# Fitting a nanobody to a Segetibacter TonB-dependent receptor

The starting design was a 113-residue nanobody, modelled against a TonB-dependent receptor from Segetibacter, or possibly just one domain of it.

Target: MAIISGIVKDARSKTPLNEAVVTLSSSAFQGQKFALTDSTGMYSVRNLPAGNYKIAFEMEGYEKFTQENIALQPGMSLGVSFEMVKARKSKDKKIKQENENVITIKKDEN

Starting nanobody: EVQLVESGGGVVQPGGSLRLSCVASRITVGERINAWYRQTPGNQRDWLATIFPNGETQYADSVKGRFTVSRDNAKNTVYLQMNSLRPEDTALYYCRDLLRGYWGQGTLVTVSS

This is the structural model for those sequences.
Amino acid sequence: MAIISGIVKDARSKTPLNEAVVTLSSSAFQGQKFALTDSTGMYSVRNLPAGNYKIAFEMEGYEKFTQENIALQPGMSLGVSFEMVKARKSKDKKIKQENENVITIKKDEN
Amino acid sequence: EVQLVESGGGVVQPGGSLRLSCVASRITVGERINAWYRQTPGNQRDWLATIFPNGETQYADSVKGRFTVSRDNAKNTVYLQMNSLRPEDTALYYCRDLLRGYWGQGTLVTVSS
Repeated sequence: MAIISGIVKDARSKTPLNEAVVTLSSSAFQGQKFALTDSTGMYSVRNLPAGNYKIAFEMEGYEKFTQENIALQPGMSLGVSFEMVKARKSKDKKIKQENENVITIKKDEN
Repeated sequence: EVQLVESGGGVVQPGGSLRLSCVASRITVGERINAWYRQTPGNQRDWLATIFPNGETQYADSVKGRFTVSRDNAKNTVYLQMNSLRPEDTALYYCRDLLRGYWGQGTLVTVSS
């Protein structure tokens, strides 16, 4: 069984984001699996079957981000970290938007 | 308009129990991530418990084993069962739709002899 874990931060301040929601889906199982980040911005989802995954990062006030096609091998420990960008209000659409989304994927050495 | 309305607060002696209710309108609680928070004067709201759409729950260490979050989808209601209450549990309790940021008005729980 495999593991996905990581750290979630604000893209501008680099401050850890507490209570961000991480959602996993895969054809390897029905439904979704969820985790919340803690006060250090860390999350972990254990006991994952191998397969192709979609991961979503959501938090109030931030743009939702989804990454597809994350391959998880049997017994793999995969780090997926993300820096979230604050959501723009509807009146702010015409203001210059800086793309600061950063996703980092690190495979465990074992 | 989305509304979350808490109820069930009151005055209880230490060691007692209360069940809080959060009735939602215009959203389906079973499809959302719902959380309970509490606030004492002069402090930020503290997270207590979350229930996910798949039914999984998570709790703050301070309430683990004493509080249980649940929901009744037919009544569109989220519950917080609070057992073994202590004076430090005295607070204003809020339910929240975590990702949408909706808050209820709060229900007051007082634990005193």

Numbering runs sequentially along each chain, without an antibody scheme, and residues belong to the nanobody unless assigned to the target. Every structure and outcome here was computed, not measured.

CDR2 lay across the target's F34 and L36 using T50, F52, P53 and N54, which also hydrogen-bonded to the backbone of target Q32. Framework residues Y37 and W47 met target E19, while I33 of CDR1 rested on target V21. In CDR3, L99 nestled against the target's V21, E58 and M59, and R96 formed a salt bridge with its E60.

Each design was built from, and compared with, the best so far, called the reference.

## CDR2 and CDR3 across the site

The first design combined Q58F and L98N. Q58 had grazed target A35 and L36, and L98 had lightly touched target E19, V21, L36 and E60. The pair was expected to reduce affinity. F58 gained little contact and N98 lost touch with L36, perhaps outweighing a new hydrogen bond from E56 to the backbone of target F34.

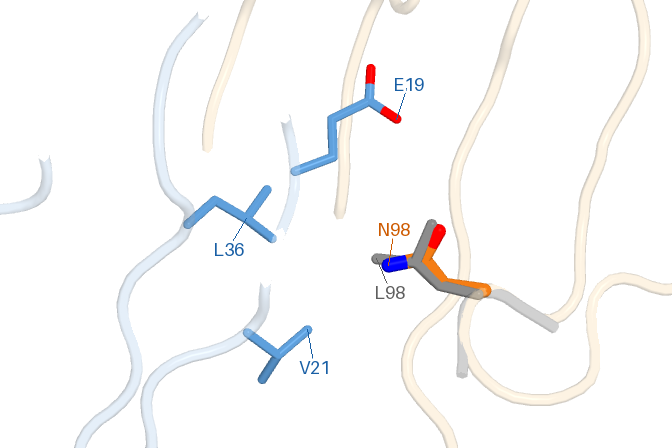
L98N near target E19, V21 and L36, with the old side chain gray, the new one orange and target residues blue. Each close-up shows one of several predicted models, with close polar atoms joined by dashes; the text goes by what most predictions agree on, which may be fewer bonds.

R96S, made alone, replaced the arginine paired with target E60. This design ranked lower. Serine, short and uncharged, kept no steady contact with the target, which suggested that the salt bridge mattered.

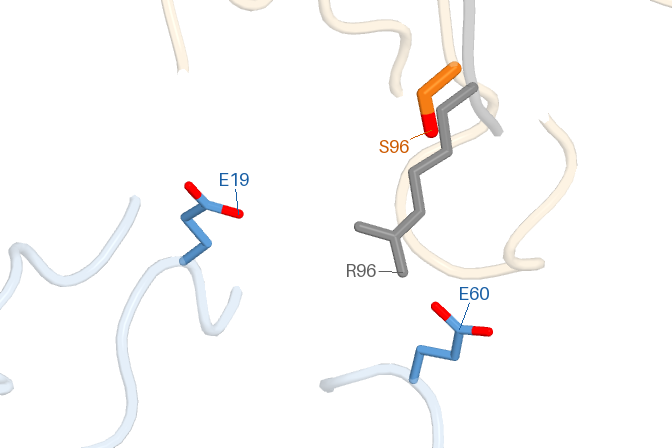
R96S with target E19 and E60.

In CDR2, F52W and P53A changed two residues lying against target F34, with F52 also covering L36. Predicted binding was much weaker, and no reliable binding mode emerged. Tryptophan may have been too large, or alanine may have loosened a loop that proline had stiffened.

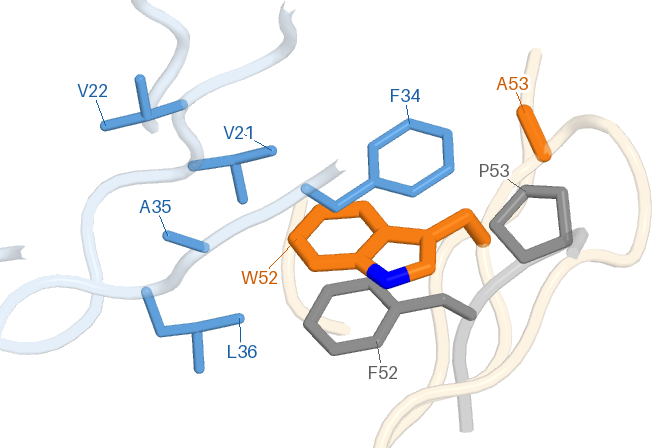
F52W and P53A with target V21, V22, F34, A35 and L36.

R96F and G101M altered the salt-bridging arginine and a glycine that just brushed target E60. They were predicted to be strongly deleterious. The model could not place this nanobody with confidence, but two hydrophobic side chains would offer a carboxylate little in return for the lost charge.

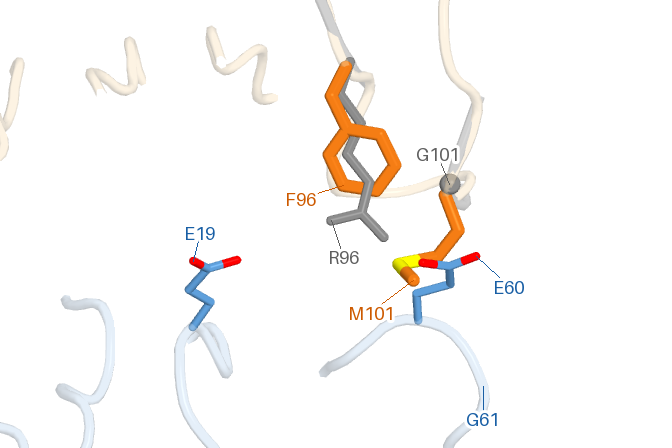
R96F and G101M laid onto the earlier design's pose, with target E19, E60 and G61.

F52W, at the contact with target F34 and L36, was next paired with L99H, at the contact with target V21, E58 and M59. The design ranked far lower, and its position on the target was uncertain. Both tryptophan designs had now fared badly, although the polar histidine could also have disrupted leucine's packing.

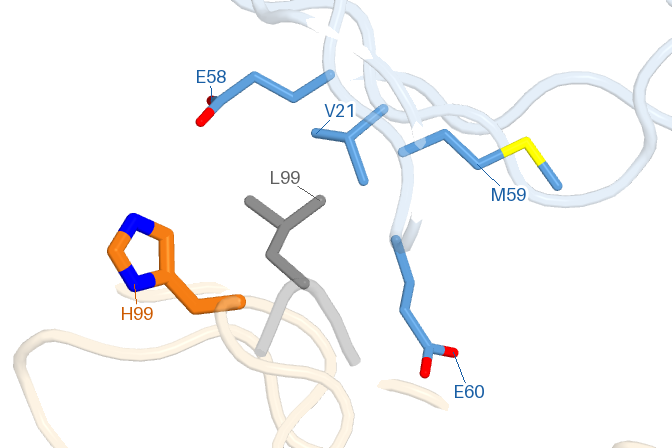
L99H laid onto the earlier design's pose, with target V21, E58, M59 and E60.

R96K and G101K put lysines in place of both the salt-bridge partner of target E60 and the glycine skimming it. Together they were expected to enhance affinity, and this design became the reference. K96 preserved the bridge, while K101 made only slight contact. Added positive charge may have suited this acidic patch, but neither mutation could be credited separately.

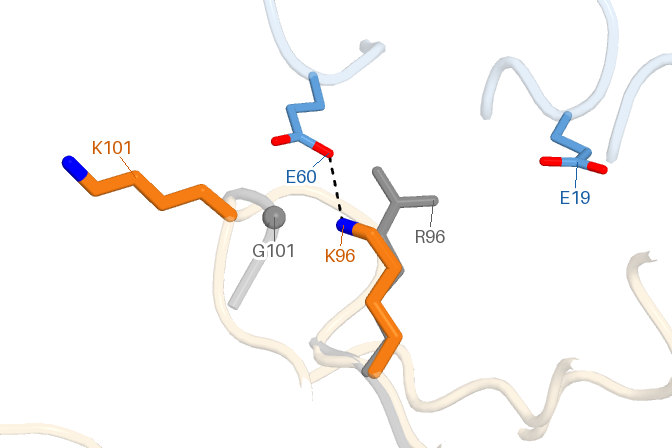
R96K and G101K with target E19 and E60.

## Around the target's V21, F34 and E60

I33N changed the CDR1 residue resting on target V21, and L98P changed the leucine loosely touching target E19, V21, L36 and E60. A large drop in affinity was predicted. N33 only grazed V21 and F34, and P98 retained just a touch of E60. Thinner hydrophobic cover was a plausible cause, as was proline's constraint on CDR3.

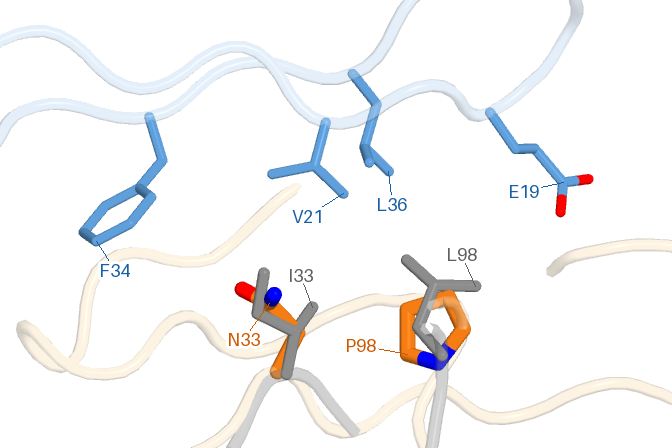
I33N and L98P with target E19, V21, F34 and L36.

E56Q and K96Q introduced glutamines at a glancing contact with target F34 and at the bridge to target E60. This combination ranked far below the reference. Q56 packed against F34 and hydrogen-bonded to its backbone, and Q58 and K101 made closer contacts, but Q96 no longer engaged the target. The missing salt bridge seemed the likelier cause.

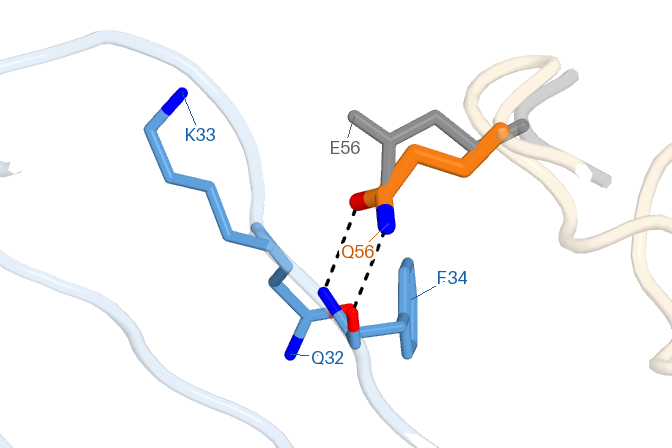
E56Q with target Q32, K33 and F34.

I33V trimmed the side chain on target V21, while N54D changed the asparagine that leaned on target F34 and bonded to the Q32 backbone. The result was predicted to bind much more weakly. Both new residues kept their packing, but the hydrogen bond vanished. Aspartate lacks asparagine's donor group, which could explain that loss.

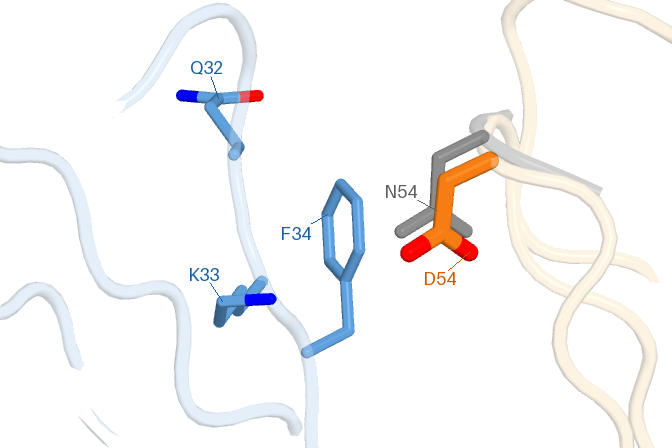
N54D with target Q32, K33 and F34.

K96R restored the original arginine at the bridge to target E60, and K101T replaced the lysine brushing that glutamate. The pair was predicted to be highly deleterious. T101 packed against E60, R96 made no salt bridge, and W47 lost its packing on target E19 and L36. Arginine had bridged well beside glycine, so a positive charge at 96 apparently also needed suitable neighbors.

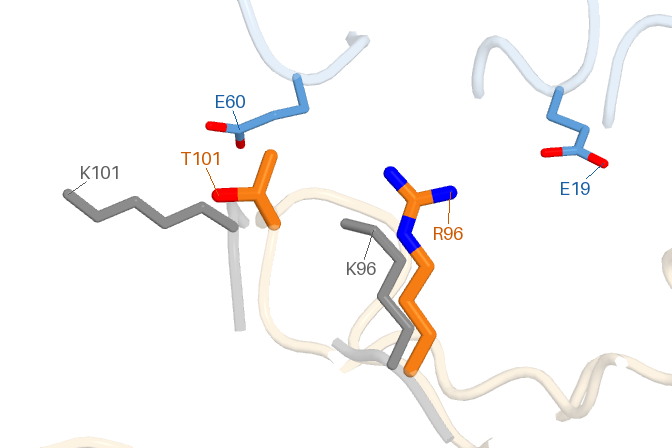
K96R and K101T with target E19 and E60.

N34M changed a CDR1 residue with no steady target contact, and K101G reverted the lysine at the fringe of target E60. This design ranked higher and took over as the reference, carrying K96, M34 and G101. M34 did not engage the target either, and G101 merely grazed E60, so the contacts did not explain the gain.

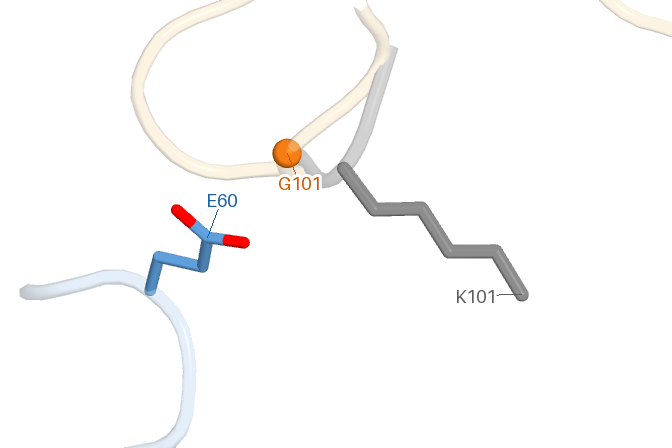
K101G with target E60.

L98I, on its own, rearranged the branching of the side chain that skimmed target E19, V21, L36 and E60. Weaker binding was predicted. I98 no longer reached L36, although I33 gained packing against target F34. Asparagine and proline at 98 had also lost L36, hinting that leucine's light touch was useful.

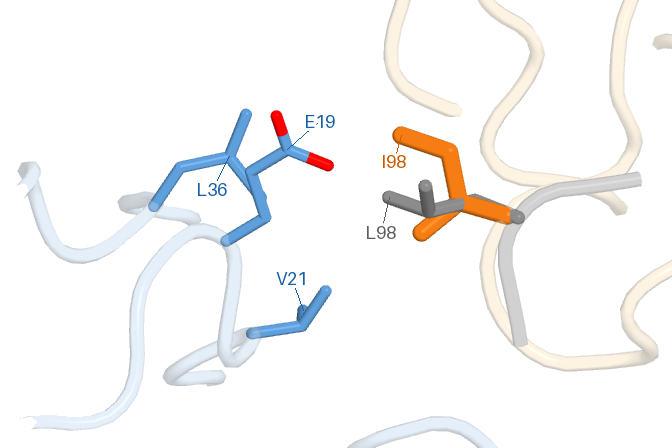
L98I with target E19, V21 and L36.

## The target's Q32–L36 stretch and its surroundings

E56Q was then tried singly, on the glutamate that grazed target F34. It was predicted to be beneficial and joined the reference. Q56 packed against F34 and hydrogen-bonded to its backbone, while Q58 settled onto target L36. A neutral amide probably lay against this strand more easily than a charged carboxylate. The result also pointed to K96Q as the liability in the earlier pairing.

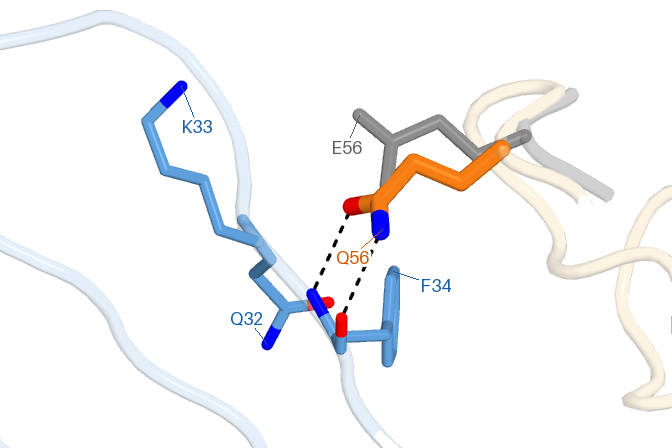
E56Q with target Q32, K33 and F34.

T50K and G101R added positive charges where threonine had packed on target L36 and glycine had brushed target E60. They were expected to reduce affinity sharply. K50 formed a salt bridge with target E19, but Y37 and W47 lost their hold on that residue. R101 packed on E60 yet came close to the target's like-charged K89. Either the displacement or the repulsion could have outweighed the new bridge.

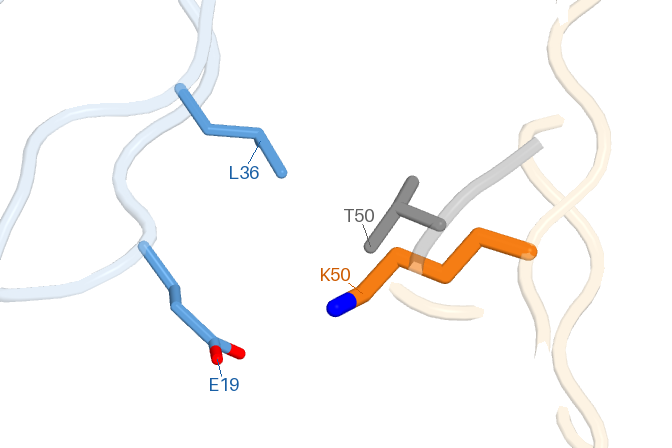
T50K with target E19 and L36.

N54T replaced the asparagine that touched target F34 and bonded to the Q32 backbone, and G101S enlarged the glycine beside target E60. The design ranked lower. S101 gained a backbone hydrogen bond to E60, but T54, like aspartate before it, kept the packing and lost the bond to Q32. That again suggested a role for the amide.

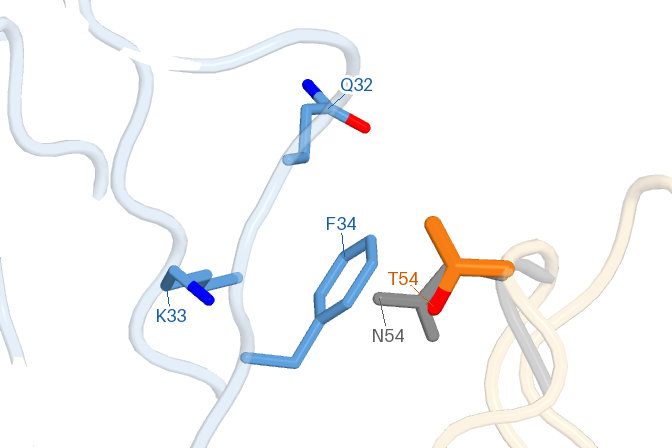
N54T with target Q32, K33 and F34.

L99W and G101I added bulk to CDR3, at the leucine against target V21, E58 and M59 and the glycine near target E60. The nanobody was predicted to bind far more weakly, with no dependable placement on the target. Crowding was possible, though there were no trustworthy contacts to confirm it.

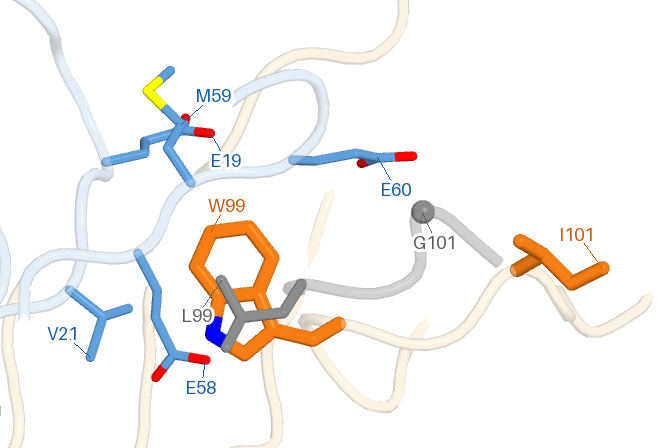
L99W and G101I with target E19, V21, E58, M59 and E60.

Q56Y and K96Y put tyrosines at the hydrogen bond to the backbone of target F34 and the salt bridge to target E60. This ranked much lower, and the modelled arrangement was unreliable. Every design with an uncharged residue at 96 had fallen behind, so the lost charge was a natural suspect.

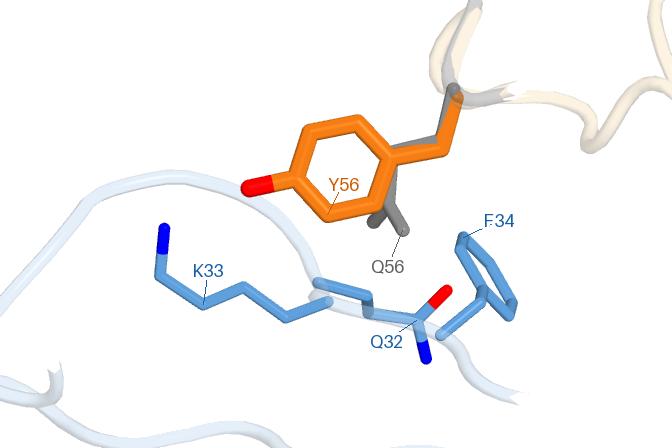
Q56Y laid onto the earlier design's pose, with target Q32, K33 and F34.

E31D shortened a CDR1 residue without steady target contact, while N54D revisited the asparagine at target Q32 and F34. A steep loss of affinity was expected. D31 stayed clear of the target. D54 kept its packing but lost the bond to Q32, Q56 lost its backbone bond, and Q58 slipped off target L36. N54 may therefore have helped align its neighbors.

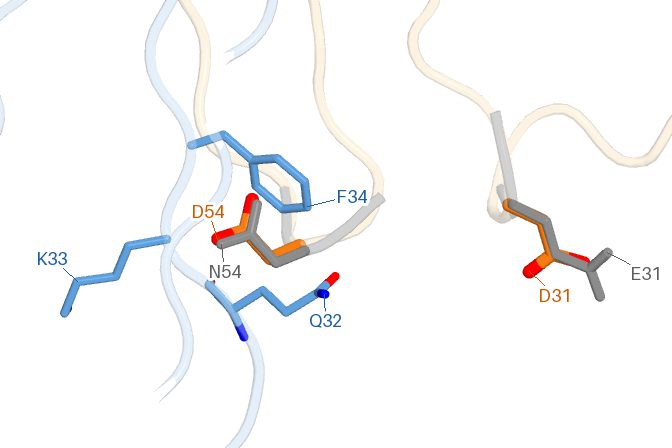
N54D and E31D with target Q32, K33 and F34.

I33L reshaped the side chain on target V21, and G101S replaced the glycine skimming target E60. These mutations were predicted to be strongly deleterious. L33 still packed on V21, S101 hardly touched E60, and L98 moved closer to target L36, leaving no clear explanation in the contacts.

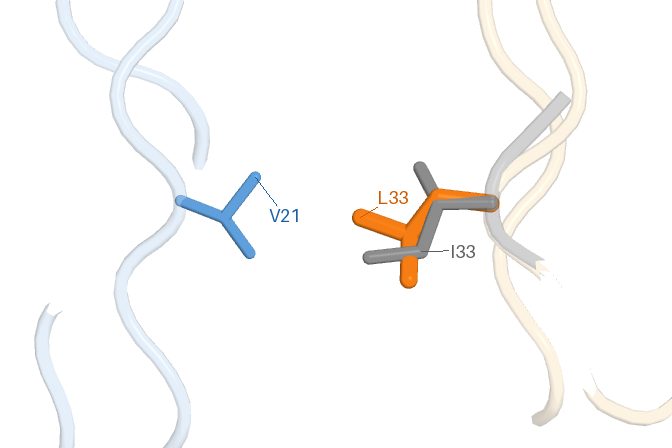
I33L with target V21.

## The whole interface

The best design carried N34M, E56Q and R96K. It ranked far above the start, with a confidently predicted interface.

Final nanobody: EVQLVESGGGVVQPGGSLRLSCVASRITVGERIMAWYRQTPGNQRDWLATIFPNGQTQYADSVKGRFTVSRDNAKNTVYLQMNSLRPEDTALYYCKDLLRGYWGQGTLVTVSS

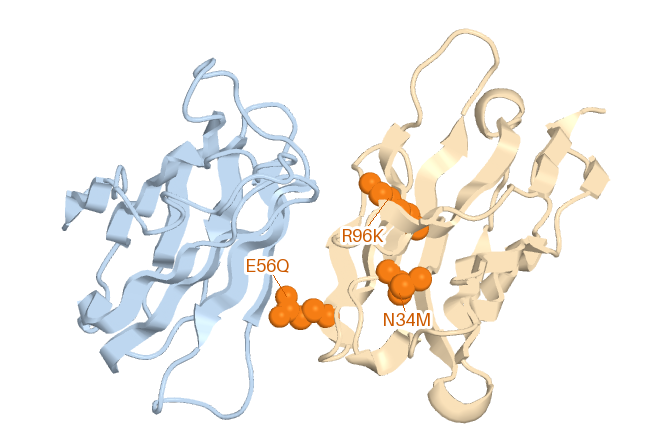
The final complex, with the target pale blue, the nanobody pale orange and side chains that differ from the start as orange spheres.

Along the target's Q32–L36 stretch, the predictions favored hydrophobic cover combined with backbone hydrogen bonds. T50, F52 and P53 supplied packing, while the amide-bearing N54, Q56 and Q58 bonded to the backbone at target Q32, F34 and L36, respectively. Target E60 called for a positive partner at 96, lysine in the best design, with glycine nearby at 101.

Around target V21, the preferred side chains were medium-sized and aliphatic: I33, L99 and the lightly touching L98. Target E19 was best left to Y37 and W47. M34 came with a gain but had no evident interface role.

The predictions argued against removing the charge at 96, losing the amide at 54, putting larger rings at 52 or 99, or adding a salt bridge at the expense of existing contacts. Most of those warnings came from paired mutations, so they are less certain than the case for keeping the charge at 96 and leucine at 98, and choosing glutamine at 56.